# Antibody changes against a halobacterial output domain

The target is a halobacterial output domain-containing protein from Haloarchaeobius: MAVGTSSGRHAHLSAREVETVPADVTALRHVDQLDDEAFDQFRGLVDGDTVNVQPAEEAPFEDGEVIVHTAYYRVTLR

The starting Fv, with its heavy chain (HC) and light chain (LC) each numbered sequentially: VH: EVQLQQSGTVLARPGTSVKMSCKASGYTFTRLFMHWVKQRPGQGLEWIGSIDPGNGYTNYKQKFKGKAKLTAVTSASTAYMEVNSLTNEDSAVYYCTRDDVNIPLAYWGQGTLVTVSA VL: DIQMTQTTSSLSASLGDRVTIGCRASQDVSKRVNWYQQKPDGAVRLLIYYASDLASGVPSRFSGSGSGTHFSLTISNLEQEDIGTYFCHQWGSESHTFGSGTKLEIK

The predicted pose of the binder on its target:
């Protein structure tokens, strides 16, 4: 569920590297828990892209979630 | 240029321990995970485990838990692996290899040869 | 653990040939497979990541394909420096595994 969206029609995903898992983490997953579509989106986020997901309810990530891949990455859903 | 410079050849006796090093340069050492891989003579590659140099968290393949110990010293940009209770089965080349962004095990050190003999 | 099988342990080919090396995973790993070259002196180099993406600095005569459980590495226009052993690697789980390797000789 996108946090902070007014109607939930779409969400903007981004990711940033973090050194440790933050205390306010909403979920923690390793990339092996991501299906192909989610992982494909995640790869782009790690490269600095932002991704628009419509509808926002179909976003494969929770706002504030951390994904473990080649580092820890925190996903933001706006 | 990313470089992983590993420590030199070790000749060791059974029952002892060896600690080998992997000095990293050309990138921010704490940003990306470091892995260690074992290769016995004429054999394939076997993943031992990984360390996040930024926080010291480790992940080991089950068979190497208690056998190998991974550490990192951030001020020296150096990862270490200690292998204890050496036997002939531990005679191998050991590689360090680090991730790149989105690319697991992207850059490899030259390897450290360990030979265990009486 | 997910097993990676390279059925061909060695092959011999001539300069300029096109060779294909196969690798099979015991479980679906999607495209989370890399290929490496190990030179005779032991140096290991990443060639292909994510099944088909060419690593930086690797000649385009190397290519990879596959998804799920079947993967291949193709080397076109074989050159003398391609001598070595080629390994596949899965990272579809936290525990990484490698194929047993395929030794390539030029003859």
């Amino acid at each position: 569920m996108a946090v902070g969206t007014s109607s939930g029609r779409h969400a903007h995903l981004s990711a940033r590297e973090v050194e440790t898992v933050p205390a306010d983490v909403t979920a923690l997953r390793h990339v092996d828990q991501l299906d192909d579509e989610a992982f494909d989106q995640f790869r782009g986020l790690v490269d600095g892209d932002t991704v628009n997901v419509q509808p926002a309810e179909e976003a494969p990530f929770e706002d504030g979630e951390v994904i473990v891949h080649t580092a820890y990455y925190r996903v933001t859903l706006r | 240029e990313v470089q992983l410079q590993q420590s030199g050849t070790v000749l060791a006796r059974p029952g002892t321990s060896v600690k080998m090093s992997c000095k990293a340069s050309g990138y921010t050492f704490t940003r990306l995970f470091m892995h260690w891989v074992k290769q016995r003579p004429g054999q394939g590659l076997e993943w031992i485990g990984s360390i996040d140099p930024g926080n010291g968290y480790t992940n080991y393949k089950q068979k190497f838990k208690g056998k190998a110990k991974l550490t990192a010293v951030t001020s020296a940009s150096t990862a270490y692996m200690e292998v204890n209770s050496l036997t002939n089965e531990d005679s191998a080349v050991y590689y360090c290899t680090r991730d790149d962004v989105n690319i697991p095990l992207a850059y490899w050190g030259q390897g450290t040869l360990v030979t265990v003999s009486a | 653990d997910i097993q990676m099988t390279q059925t061909t342990s060695s092959l011999s080919a001539s300069l300029g040939d096109r060779v294909t090396i196969g690798c099979r995973a015991s479980q679906d790993v999607s495209k989370r497979v890399n290929w490496y070259q190990q030179k005779p002196d032991g140096a290991v180099r990443l060639l292909i990541y994510y099944a088909s993406d060419l690593a930086s600095g690797v000649p385009s005569r190397f290519s990879g394909s596959g998804s799920g459980t079947h993967f291949s590495l193709t080397i076109s226009n074989l050159e003398q420096e391609d001598i070595g052993t080629y390994f596949c690697h899965q990272w579809g789980s936290e525990s990484h595994t490698f194929g047993s390797g395929t030794k390539l000789e030029i003859k």

All structures and binding outcomes here are predictions from a modelled interface, and none has been measured.

## HC D99E and LC S93I

What happens when HC D99E in CDR-H3 is paired with LC S93I in CDR-L3?

Prediction: The mutant ranks far worse than the starting design. HC D99 rests against target loop residue T70, while LC S93 only grazes target D32. The changes lengthen an acid and replace a small polar side chain with a branched hydrophobic one. No reliable binding arrangement emerges, and this pair alone cannot show which change is responsible. The starting sequence remains the working design.

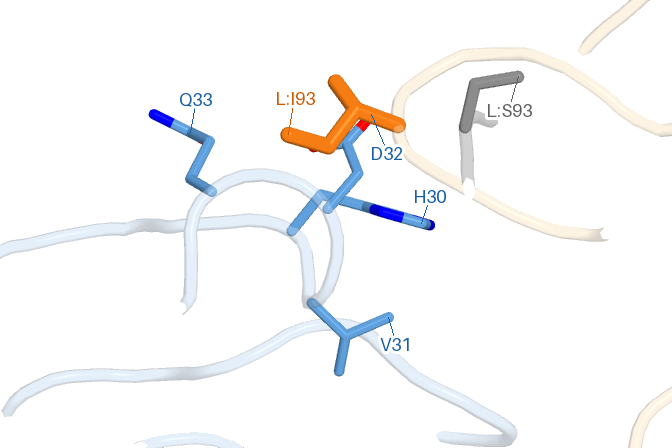
LC S93I near target H30, V31, D32 and Q33, with the old side chain gray, the new one orange and the target's residues blue. The close-ups each come from a single predicted structure, whose polar contacts are dashed; some don't hold up in repeat predictions, and the text doesn't count them.

## HC Y57F and HC N102D

How does the design fare with HC Y57F in CDR-H2 and HC N102D in CDR-H3?

Prediction: The pair is predicted to be very damaging and is dropped. HC Y57 lies against target Y72. HC N102 touches target R43 and V46 and hydrogen-bonds to D47, H69 and the R43 backbone, while its own backbone bonds to target T70. Aspartate cannot donate hydrogen bonds as the amide does, and it would bring a negative charge near target D47. That plausibly explains why the complex becomes uncertain, though losing the HC Y57 hydroxyl may also matter.

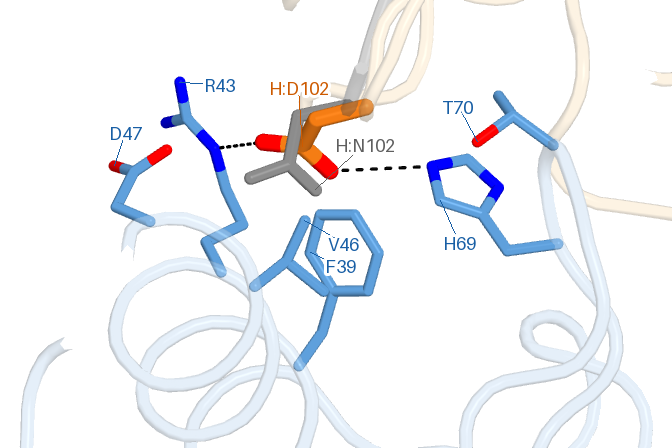
HC N102D among target F39, R43, V46, D47, H69 and T70.

## LC R32N and LC Y49V

What follows from LC R32N in CDR-L1 together with LC Y49V in the framework?

Prediction: The modelled interaction gets much weaker, so neither change is kept. LC R32 hydrogen-bonds to the backbone of target V31 and L34 and leans on F39, whereas LC Y49 just brushes target R43. The mutant cannot be placed with confidence. Losing the arginine's reach is the likelier cause, but the pair does not separate the effects.

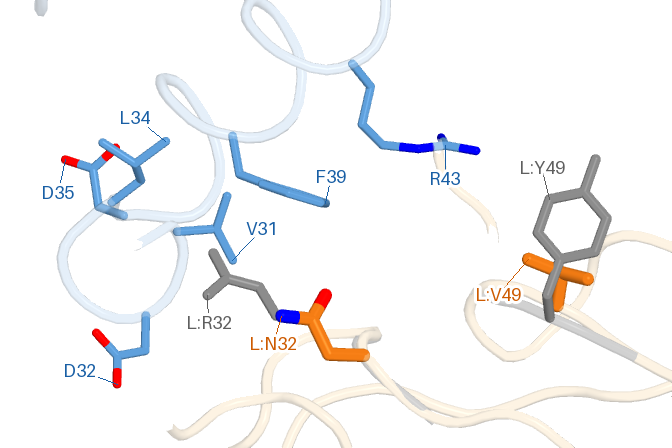
LC R32N and LC Y49V with target V31, L34, F39 and R43.

## HC L32Y

What does HC L32Y do in CDR-H1?

Prediction: It brings a large predicted loss, and leucine stays. HC L32 sits against target T70, and with tyrosine the model finds no dependable fit. A longer, rigid ring may be hard to accommodate so close to this target loop.

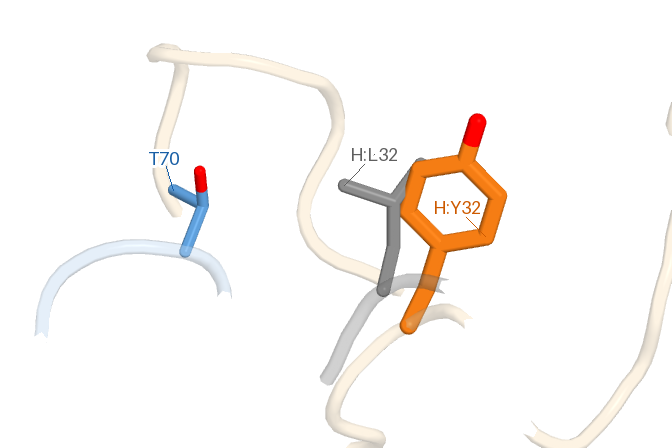
HC L32Y beside target T70.

## LC Y50N

What is the effect of LC Y50N in CDR-L2?

Prediction: The modelled interface deteriorates sharply, and the change is discarded. The ring of LC Y50 lies against F39 and R43 on a target helix. Asparagine offers much less surface to either the aromatic ring or the long arginine side chain, which probably explains why no convincing complex forms.

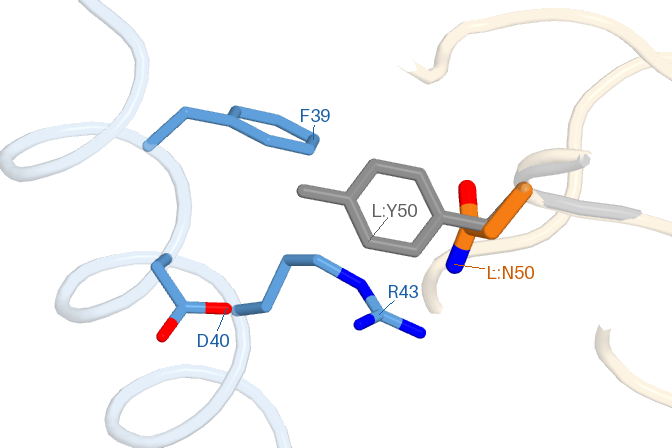
LC Y50N near target F39, D40 and R43.

## HC D99E

How does HC D99E in CDR-H3 fare by itself?

Prediction: This mutant ranks far worse and is set aside. Glutamate keeps the charge of HC D99, which touches target T70, and adds only a methylene group, yet the binding arrangement becomes unreliable. The position seems to need a short side chain, for fit or for the shape of CDR-H3. This change would be enough to explain the earlier loss alongside LC S93I.

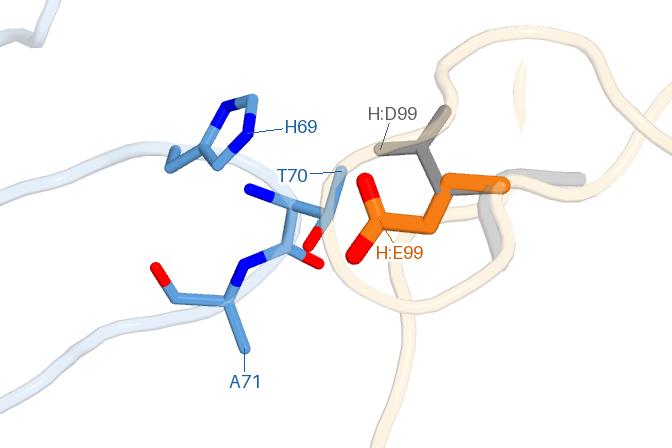
HC D99E beside target H69, T70 and A71.

## HC F33Y

What comes of HC F33Y in CDR-H1?

Prediction: The change is predicted to be severely damaging, so phenylalanine remains. HC F33 nestles against target V68, H69, T70, A71 and Y72, with a hydrogen bond between its backbone and that of T70. Adding a hydroxyl leaves the complex unresolved. In such close surroundings, the group may lack room or a polar partner.

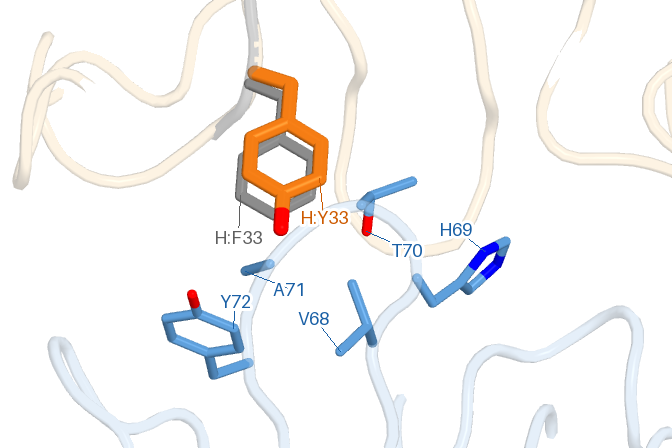
HC F33Y against the target segment from V68 to Y72.

## LC S30T

How does the interface respond to LC S30T in CDR-L1?

Prediction: The modelled interaction gets weaker, and serine is retained. LC S30 hydrogen-bonds to target D36. Threonine still touches that acid but loses the bond, perhaps because its extra methyl group turns the hydroxyl away. Keeping a functional group does not guarantee keeping its geometry.

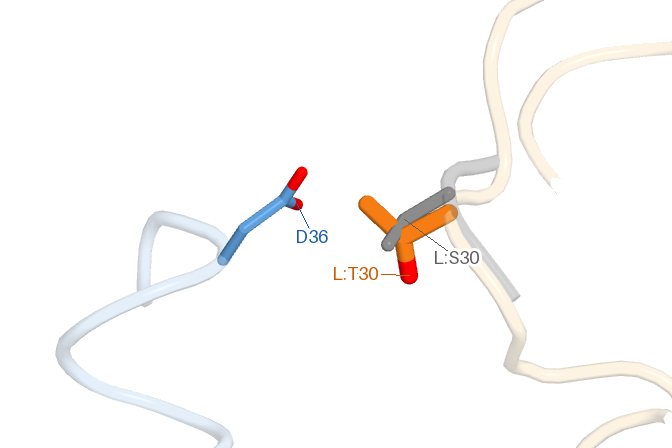
LC S30T next to target D36.

## LC R32T

Where does LC R32T in CDR-L1 leave the design?

Prediction: It ranks far below the working design and goes no further. Threonine is probably too short to reproduce the arginine's bonds to the backbone of target V31 and L34 or its contact with F39. The model cannot settle on a complex, showing that a change at LC R32 alone can cause a large predicted loss.

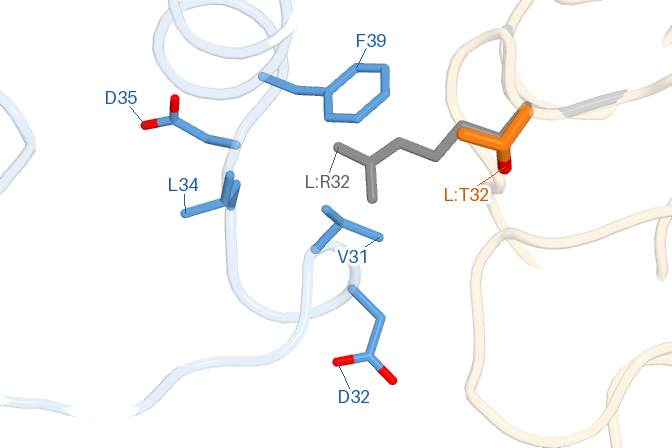
LC R32T facing target V31, D32, L34, D35 and F39.

## HC V101I

What difference does HC V101I make in CDR-H3?

Prediction: The change is predicted to be tolerated, with about the same rank, and is not adopted. Like valine, isoleucine only skims target V46, D47, T70 and Y73. Elsewhere, HC D52 comes into contact with target Y72, without an overall benefit. Slightly more hydrophobic bulk seems to offer little here.

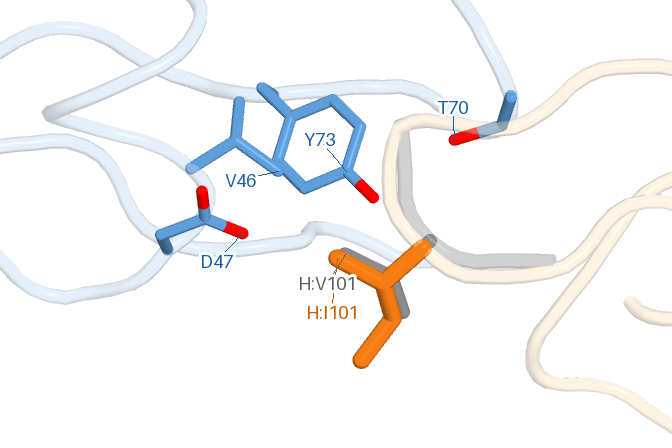
HC V101I near target V46, D47, T70 and Y73.

## HC D100F and LC D53H

What happens with HC D100F in CDR-H3 and LC D53H in CDR-L2?

Prediction: The result is a large predicted loss, and both aspartates stay. HC D100 has only slight contact with target T70, but LC D53 forms a salt bridge with target R43. Histidine removes the charge behind that bridge, while phenylalanine could disturb CDR-H3. Either might account for the lack of a trustworthy complex.

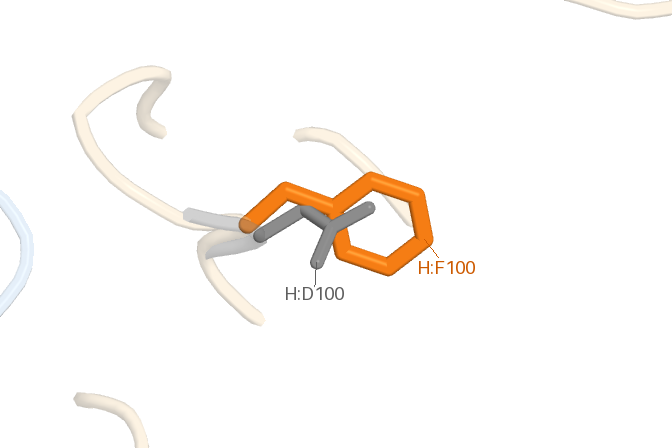
HC D100F, with no target residue close enough to be drawn.

## HC D99F and LC Y49Q

How does HC D99F in CDR-H3 combine with LC Y49Q in the framework?

Prediction: The modelled interface deteriorates badly, and the pair is dropped. A large ring replaces the short acid beside target T70, and glutamine replaces a tyrosine at the fringe of target R43. No credible fit is found. This agrees with HC position 99 disliking larger side chains, although the LC change may contribute.

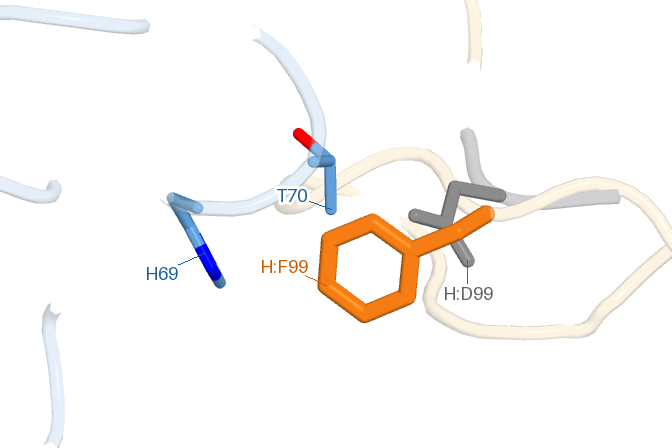
HC D99F beside target H69 and T70.

## LC S30K and LC R32I

What do LC S30K and LC R32I do together in CDR-L1?

Prediction: The mutant ranks worse and is not carried forward. LC K30 lies against target D35 and D36, but makes neither a salt bridge nor the serine's hydrogen bond. LC I32 has no lasting target contact, giving up the arginine's hold on target V31, L34 and F39.

Elsewhere, HC F33 loses contact with target H69. LC E94 loses its backbone bond to target D32, though it also escapes that acid's like charge. The complex holds together in the model, but the lysine evidently does not make up for what is lost.

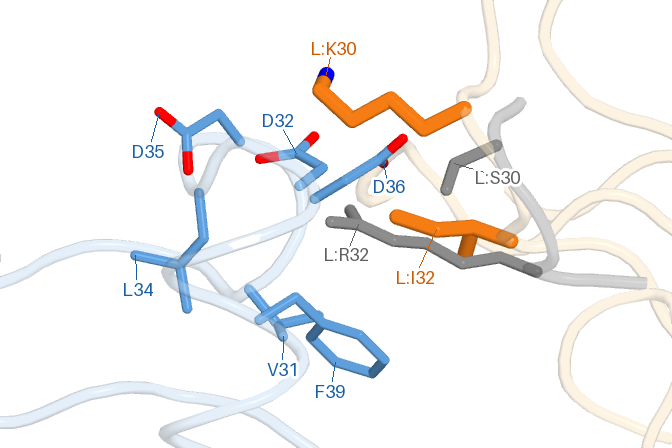
LC S30K and LC R32I with target V31, L34, D35, D36 and F39.

## HC D52A

What is the outcome of HC D52A in CDR-H2?

Prediction: The modelled interface improves, and this mutant becomes the working design. HC D52 makes only glancing contact with target E19 and Y72, whereas alanine settles against Y72. HC T30 now touches and hydrogen-bonds to target E19, and HC N55 trades its bond to the E19 backbone for one to target Y72. Removing an acid near target E19 may relieve repulsion and let the neighbouring residues fit more closely.

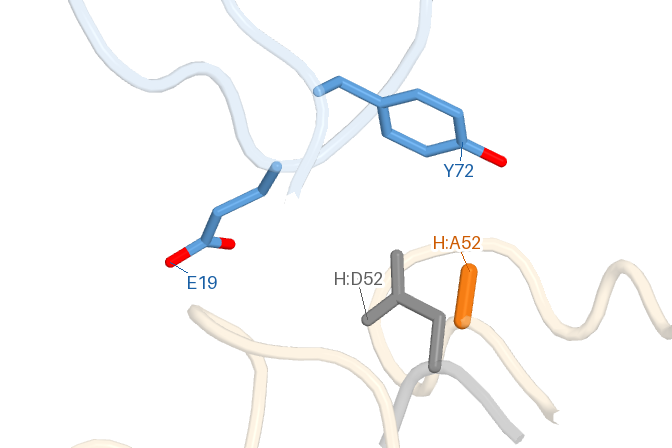
HC D52A near target E19 and Y72.

## HC V101T and LC Y49V

What happens when HC V101T in CDR-H3 and LC Y49V in the framework are added to HC D52A?

Prediction: The pair is predicted to be advantageous, and both changes join the working design. HC V101 now lies loosely near target E17, V46, T70 and Y73. Threonine has a similar shape but carries a hydroxyl, which hydrogen-bonds to target E17. LC V49 gives up the tyrosine's faint contact with target R43.

The new bond is a plausible source of the gain, but neither change is tested alone. The result also adds to the suspicion that LC R32N drove the earlier loss with LC Y49V.

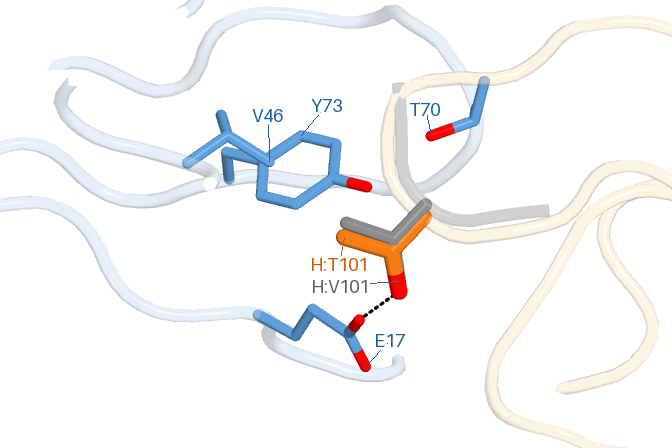
HC V101T with target E17, V46, T70 and Y73.

## HC N102E

How does the working design respond to HC N102E in CDR-H3?

Prediction: The modelled interaction gets far weaker, so asparagine stays. Glutamate keeps the contact with target V46 and the backbone bond to T70, and is modelled bonding to the backbone of target D47. However, it loses the asparagine's interactions with target R43 and H69 and puts a like charge next to D47. HC T30 and HC N55 also lose packing against target E19 and Y72, respectively. Together with the mutant containing HC N102D, this suggests that the site suits a neutral hydrogen-bond donor better than an acid.

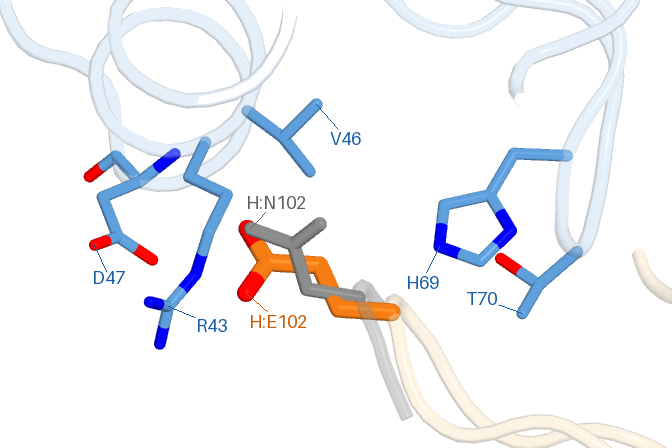
HC N102E among target R43, V46, D47, H69 and T70.

## The resulting design

The best design carries HC D52A, HC V101T and LC Y49V. It ranks far better than the start, and its interface is predicted with confidence.

Its sequence is: VH: EVQLQQSGTVLARPGTSVKMSCKASGYTFTRLFMHWVKQRPGQGLEWIGSIAPGNGYTNYKQKFKGKAKLTAVTSASTAYMEVNSLTNEDSAVYYCTRDDTNIPLAYWGQGTLVTVSA VL: DIQMTQTTSSLSASLGDRVTIGCRASQDVSKRVNWYQQKPDGAVRLLIVYASDLASGVPSRFSGSGSGTHFSLTISNLEQEDIGTYFCHQWGSESHTFGSGTKLEIK

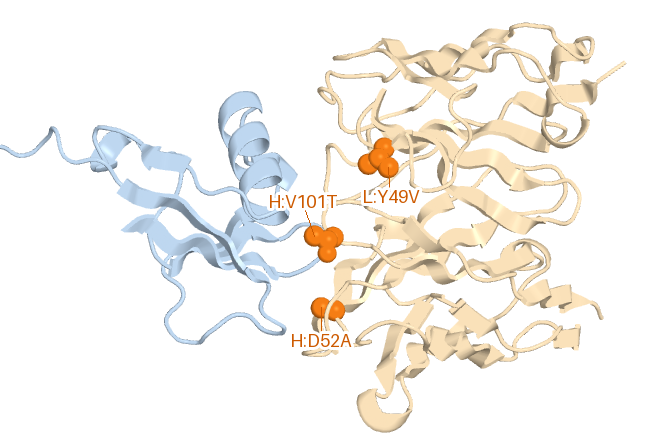
The whole final complex, with the target pale blue, the binder pale orange and the side chains that differ from the start shown as orange spheres.

## What does this target want from a binder?

Around the target segment from V68 to Y72, the predictions favor a close fit: leucine at HC 32, phenylalanine at HC 33 and a short aspartate at HC 99, with HC P104 against target H69 and T70. HC N102 links this loop to the target helix bearing R43 and D47, and a neutral amide is preferred there.

On the LC side, they favor the small hydroxyl of LC S30 for target D36, the long reach of LC R32 for the backbone of target V31 and L34, and the ring of LC Y50 for target F39 and R43. LC W91 against target F39 and H69, and the salt bridge from LC D53 to target R43, persist in the best design, although neither is tested alone.

The predicted gains come near target E17, E19 and Y72, where HC R31 already forms a salt bridge with E17. A small, uncharged side chain is favored at HC 52, and probably a hydroxyl at HC 101, while LC 49 can do without its ring. The predictions argue against placing acids beside the target's acids, enlarging the side chains around target T70, and shortening LC R32 or LC Y50.